Mutational analysis of a minibinder against a DNA integration/recombination/inversion protein

Target, a DNA integration/recombination/inversion protein from Bacilli (possibly a single domain): MRRKKGVYKGRPLLYSPNAKDPQKRVIYHRVVEMLEEGKAISKIAKEVNITRQTVYRIKHDKGLS

Starting design, an 84-residue minibinder: MSPLEEKARHIQQALELMDRQYRLFWRLKRAGASERAIARARRKFREYLEIFSDFDISKFSEEDRRRYMRDLEEYRRRLRELEQ

Structure prediction before any mutation:
Amino acid sequence: MRRKKGVYKGRPLLYSPNAKDPQKRVIYHRVVEMLEEGKAISKIAKEVNITRQTVYRIKHDKGLS
Amino acid sequence: MSPLEEKARHIQQALELMDRQYRLFWRLKRAGASERAIARARRKFREYLEIFSDFDISKFSEEDRRRYMRDLEEYRRRLRELEQ
Repeated sequence: MRRKKGVYKGRPLLYSPNAKDPQKRVIYHRVVEMLEEGKAISKIAKEVNITRQTVYRIKHDKGLS
Repeated sequence: MSPLEEKARHIQQALELMDRQYRLFWRLKRAGASERAIARARRKFREYLEIFSDFDISKFSEEDRRRYMRDLEEYRRRLRELEQ
């Protein structure tokens, strides 16, 4: 689905494939990898030491597109 | 865990991401999988190598910086292999 175009993109996602900090890019990709493996959100959050809300935000950002 | 130790941990995670895609690439090749699946594994390996190469290691010891540079050279060699 084509994304609507806009000039204001809101607050940047801390964990994204384009984060300035490579540590956050690694965390993003590891989370995506575990989501693709079907691991539970709570287990993913514990493994990478981030909140469940952050894992859900990553899932939403990746899974809706 | 200290900030340097945390960074080292994430560098290791980048290596693990690359290792998994490298093994996946060869498993798919040997199995005769689709070219799309093989290309995806190669593309992910390349992307993860770019992340690995982008870490700021200036605060690491000289010995640790040398290890990092050796790993960078090796994984760049592996990427060239996958691109053949």

The target site comprised the helical residues P22, Q23, R25, V26, I27, H29, R30, E33, E36 and E37, with P17 in a loop. All structures and effects below came from computational prediction, and no binding was measured. Each variant was built on and compared with the reference, the best design up to that point. The first reference was the starting design, which could not be placed confidently on the target. Mutations always refer to the binder, and target residues are marked as such.

1. When Q21->A/E63->A was introduced, predicted binding was greatly improved. The binder now had a confident placement, although neither A21 (helix 1) nor A63 (helix 3) touched the target consistently. Alanine favors helices, so the gain may have been indirect, but contacts did not explain it and neither mutation could be credited alone. This variant became the reference.

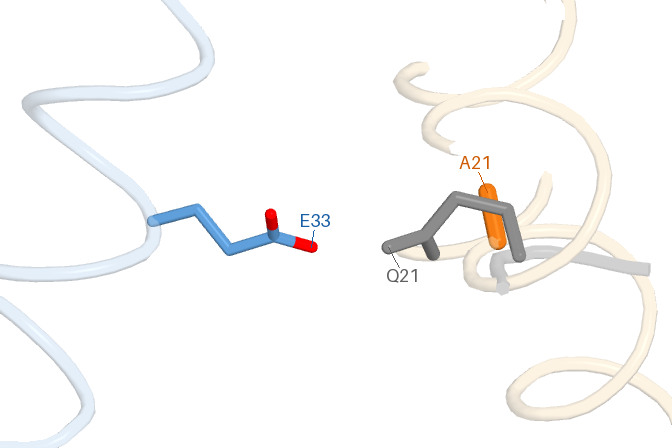
Q21->A near target E33, with the old side chain in gray, the new one in orange and target residues in blue. Each close-up shows one of several predicted models, with close polar atoms joined by dashes; the text counts only contacts that most of the models share.

2. With K44->R/Y48->N installed in helix 2, the design was predicted to be an inferior binder. R44 formed a salt bridge with target E36, which the lysine had only grazed. However, N48 hardly reached target H29, against which the tyrosine had packed, and binder E47 lost its hydrogen bond and packing with that histidine. The losses around target H29 probably outweighed the new bridge, and the pair was discarded.

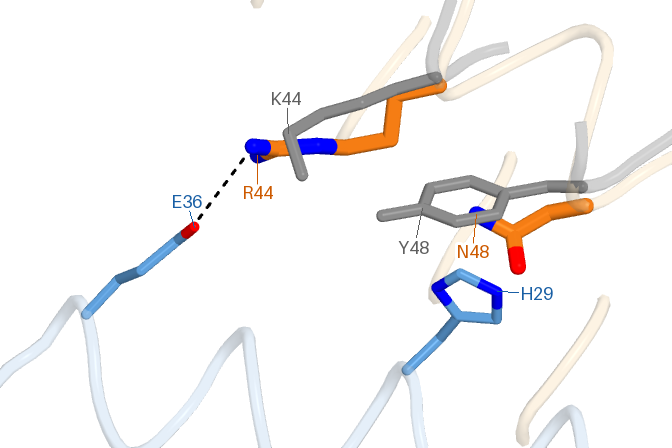
K44->R/Y48->N with target H29 and E36.

3. On mutation L17->T, predicted affinity fell sharply. The helix 1 leucine had packed against target H29, and with threonine the complex could no longer be modelled with confidence. A shorter, polar, β-branched side chain probably could not reproduce that fit. L17 was kept.

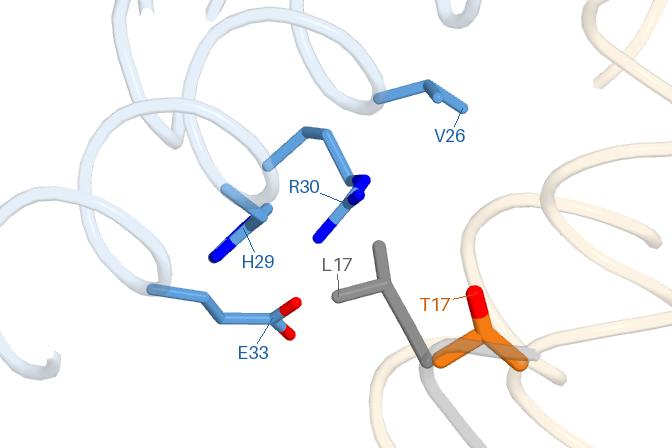
L17->T with target V26, H29, R30 and E33.

4. When R9->E/Q13->R was made in helix 1, modelled binding was severely compromised. R9 had made no lasting target contact and Q13 had only brushed target V26, yet the variant had no reliable placement. Arginine at 13 might have been repelled by nearby target R30, but the two charge changes were not separated. Neither was retained.

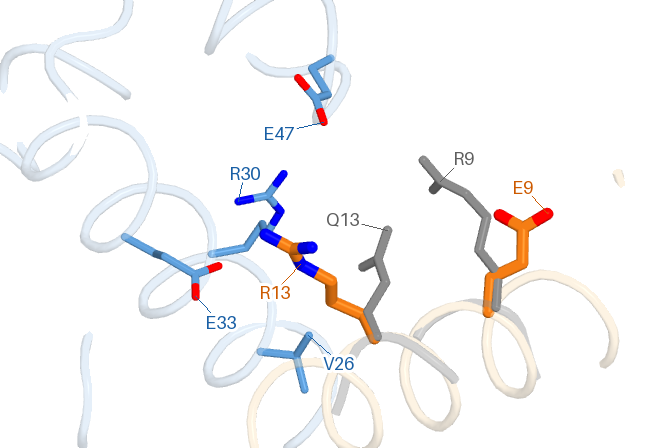
Q13->R/R9->E, superimposed on the reference pose, with target V26, R30 and E33.

5. With K59->G installed, the design was predicted to be a roughly equivalent binder. Neither residue at this loop position engaged the target steadily. Elsewhere, binder Q13 gained packing and a hydrogen bond with target R30. Binder R20 moved away from the like charge of target R30, lost its packing on target E33 and formed a salt bridge with target E37. These shifts brought no clear benefit, so the reference was unchanged.

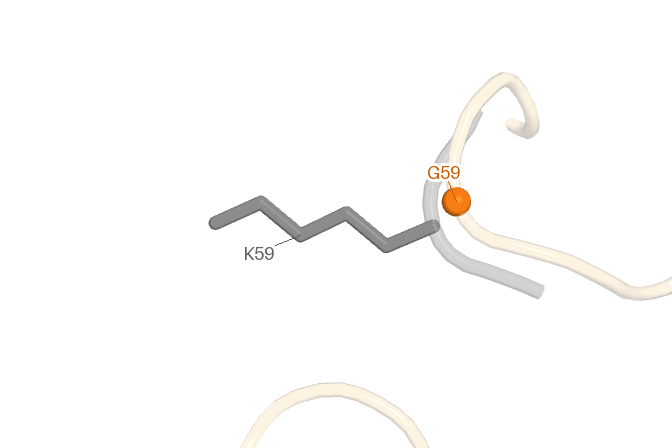
K59->G, with no target residue near enough to be shown.

6. Upon F55->L, computed affinity dropped steeply. The loop phenylalanine had covered target P22, Q23 and V26, whereas leucine reached only the first two. Binder K7 also lost its packing on target Q23, R20 its packing on target E33, and R40 its salt bridge with target E36. New packing by binder Q13 and L17 did not compensate. The phenyl ring, which was kept, appeared well matched to this largely nonpolar patch.

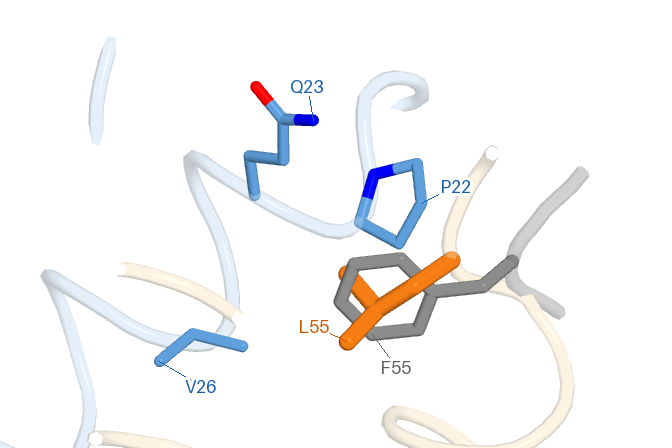
F55->L with target P22, Q23 and V26.

7. When L17->H was made, predicted binding was greatly weakened. In place of leucine packing against target H29, there was no dependable binding mode. A flat, polar ring apparently suited this position no better than threonine had, and the mutation was dropped.

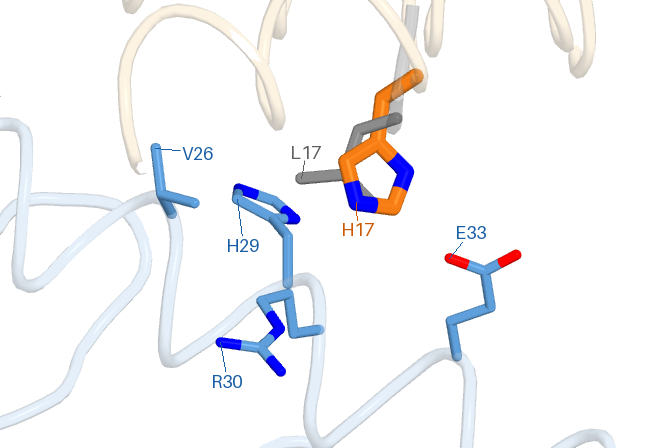
L17->H with target V26, H29, R30 and E33.

8. With R20->H/A63->E installed, the design was predicted to be a far poorer binder. R20 in helix 1 had packed and formed a salt bridge with target E33, despite lying near the positive target R30. Histidine, shorter and mostly neutral, would replace that bridge poorly. The variant could not be confidently placed, but restoring E63, which undid part of variant 1, may also have contributed. Both mutations were discarded.

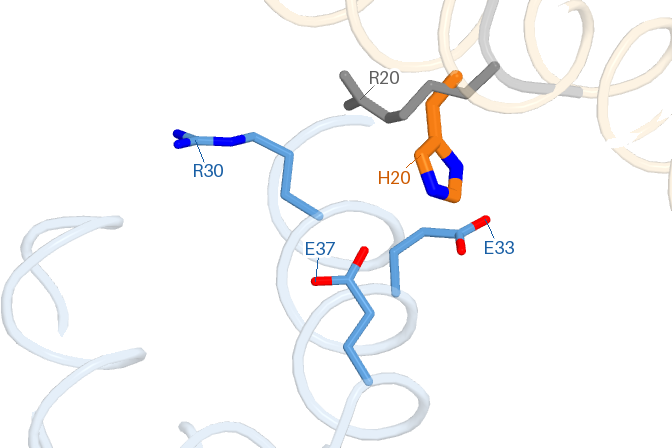
R20->H with target R30, E33 and E37.

9. On mutation I51->V in helix 2, predicted affinity increased. Valine packed against target P22 and R25 as isoleucine had, while binder E47 lost its hydrogen bond to target H29. The contacts thus offered no explanation, although a side chain smaller by one carbon may have fitted more comfortably. This variant became the reference.

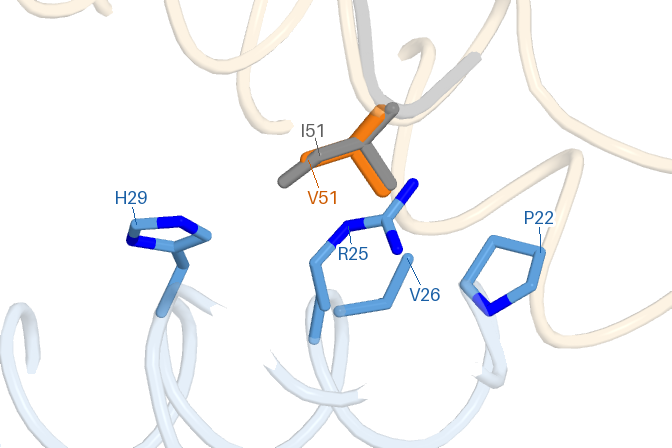
I51->V with target P22, R25, V26 and H29.

10. When K7->V/L17->V was introduced in helix 1, modelled binding was badly impaired. K7 had packed against target Q23, and L17 against target H29 and R30. With both shortened, the position of the binder became uncertain. This agreed with the earlier sensitivity of L17, but the share due to K7 was unknown. The pair was dropped.

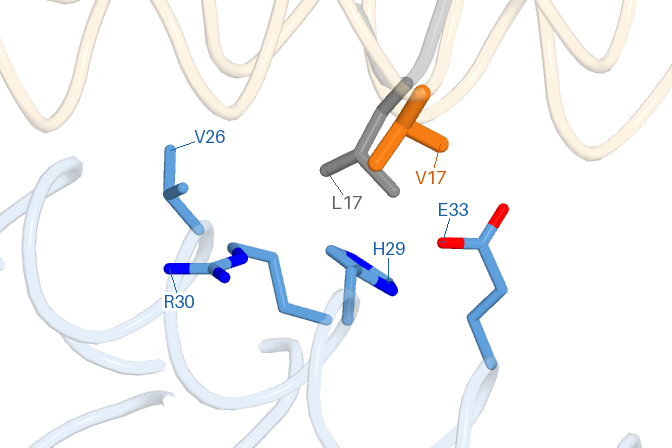
L17->V, overlaid on the reference pose, with target V26, H29, R30 and E33.

11. With Y48->P installed, the design was predicted to be a much weaker binder. Proline removed the ring that had rested on target H29, and no convincing complex was obtained. Lacking a backbone amide hydrogen, it may also have distorted helix 2. Y48 was kept.

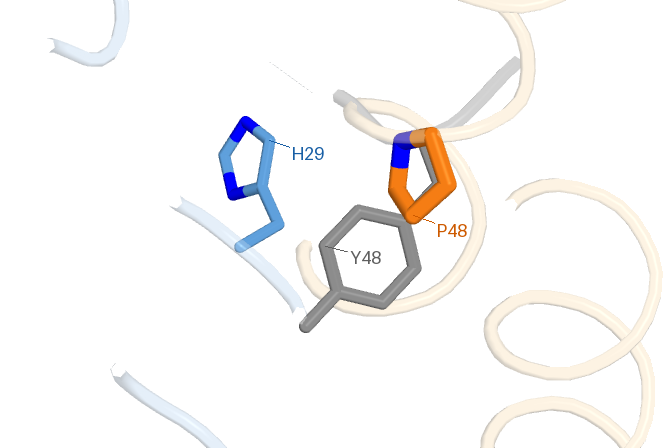
Y48->P with target H29.

12. Upon A14->K/D54->N, computed affinity declined greatly. A14 in helix 1 had made marginal contact with target V26, while D54 in helix 2 had packed and formed a salt bridge with target R25. The variant lacked a confident placement. Either a charge beside the nonpolar valine or loss of the charge paired with the arginine could have been responsible. Neither mutation was retained.

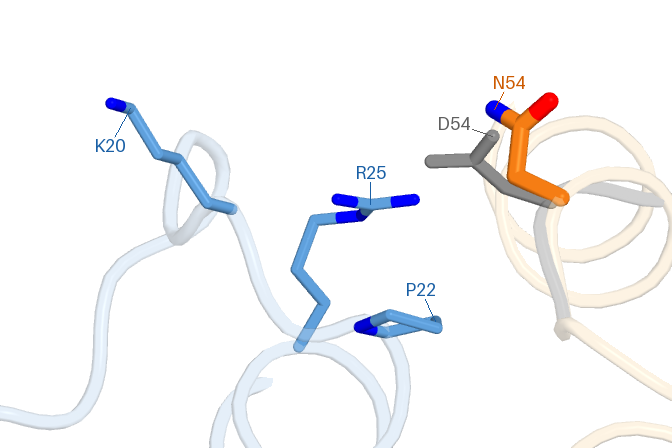
D54->N, superimposed on the reference pose, with target K20, P22 and R25.

13. When R9->V/A14->L was made, predicted binding was improved. Position 9 still had no steady target contact, but L14 packed against target V26, which alanine had scarcely reached. Binder K44 gained a salt bridge and Y48 a hydrogen bond with target E33, while R20 lost its packing there. Better hydrophobic coverage was a plausible cause, although A14->L was not tested alone. The double mutant became the reference.

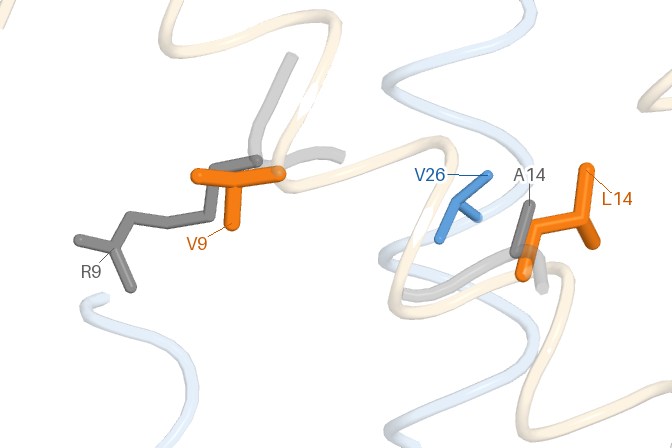
A14->L/R9->V with target V26.

14. With K44->R installed, the design was predicted to be a comparable binder. Lysine had bridged target E33 and E36, whereas arginine paired only with the latter. Binder Y48 lost its hydrogen bond to target E33, and R20 regained packing there. Either positive residue thus seemed acceptable, which pointed to Y48->N as the likelier liability in variant 2. K44 was kept.

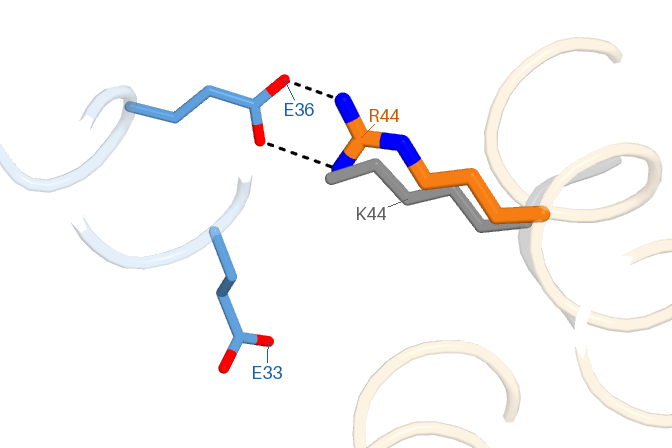
K44->R with target E33 and E36.

15. On mutation L17->I/F55->I, predicted affinity decreased sharply. L17 had packed against target H29 and E33, whereas I17 contacted target R30 and E33. Of the three target residues covered by F55, I55 retained only P22. Binder Q13 lost its contacts with target R30, K44 lost its bridge to target E33, and R20 again approached the like charge of target R30. Hydrophobicity without the original shapes seemed insufficient, though the mutations were not separated. Both were discarded.

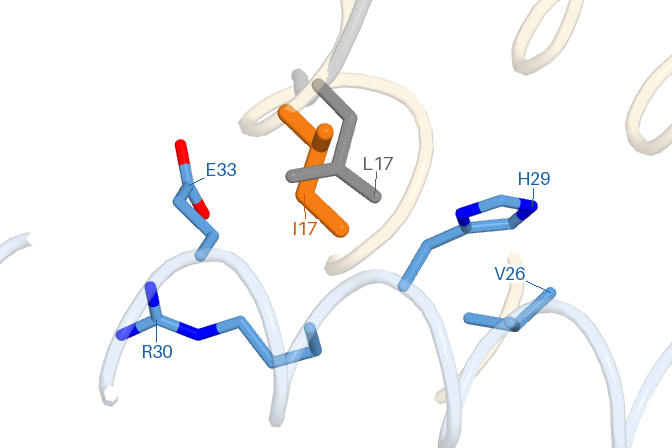
L17->I with target V26, H29, R30 and E33.

16. When Y48->V was made, modelled binding was severely compromised. Tyrosine had both packed against target H29 and hydrogen-bonded to target E33. Valine had neither the ring nor the hydroxyl for these roles, which probably explained why no reliable complex emerged. The reference was unchanged.

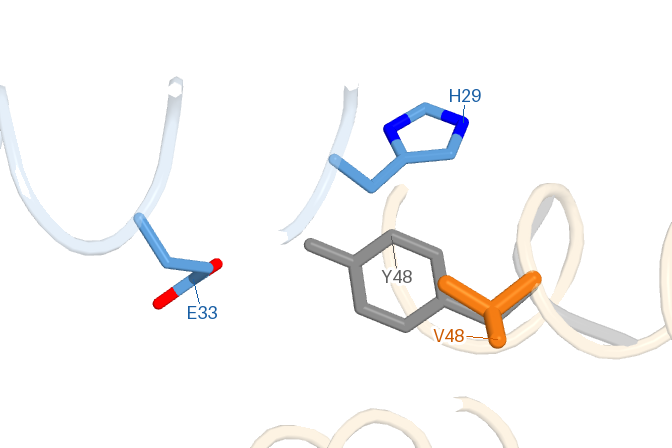
Y48->V, overlaid on the reference pose, with target H29 and E33.

17. With L14->V/F55->W installed, the design was predicted to be a far inferior binder. Both original residues had packed against target V26, and F55 also against target P22 and Q23. The variant could not be positioned confidently. Valine may have been too short or tryptophan too bulky, and neither was retained.

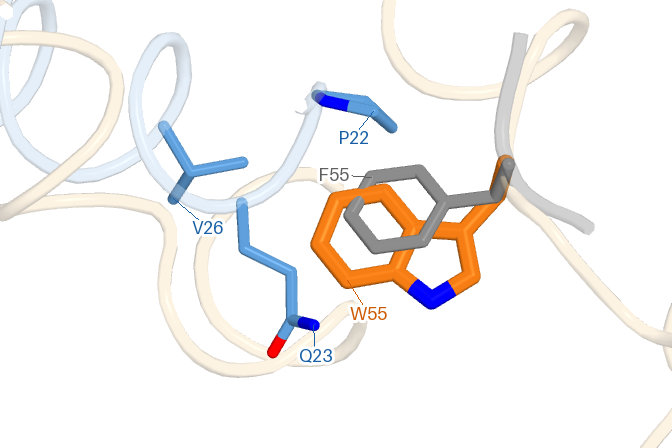
F55->W, superimposed on the reference pose, with target P22, Q23 and V26.

The best design was variant 13, carrying R9->V/A14->L/Q21->A/I51->V/E63->A. It had a confidently modelled interface and was predicted to bind far better than the starting design.

Final sequence: MSPLEEKAVHIQQLLELMDRAYRLFWRLKRAGASERAIARARRKFREYLEVFSDFDISKFSEADRRRYMRDLEEYRRRLRELEQ

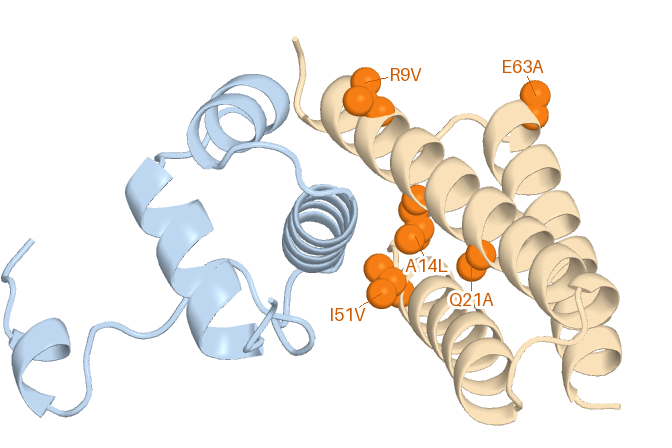
The final complex, with the target in pale blue, the binder in pale orange and side chains that differ from the start as orange spheres.

Overall, the predictions favored closely fitted nonpolar and aromatic side chains at the center of the site. On the binder, these were L17 and Y48 against target H29, F55 across target P22, Q23 and V26, L14 on target V26, and the smaller V51 on target P22 and R25. Every variant that replaced L17, Y48 or F55 fared worse, even with similar hydrophobic residues at 17 or 55.

Around this center, the favored design complemented the target's charges. Binder R20, R40 and K44 (where arginine was tolerated) paired with target E37, E36 and E33/E36, respectively, and binder D54 with target R25. Binder H10, Q13 and Y48 hydrogen-bonded to target Q23, R30 and E33, respectively, while binder K7 and E47 packed on target Q23 and H29. Most of these peripheral contacts were not tested individually.

The predictions argued against polar or β-branched residues at binder position 17, loss of the aromatic rings at 48 and 55, and proline at 48. On evidence from double mutants only, they also disfavored positive charge at 13 or 14, removing the charge at 20 or 54, and giving up the alanines at 21 and 63.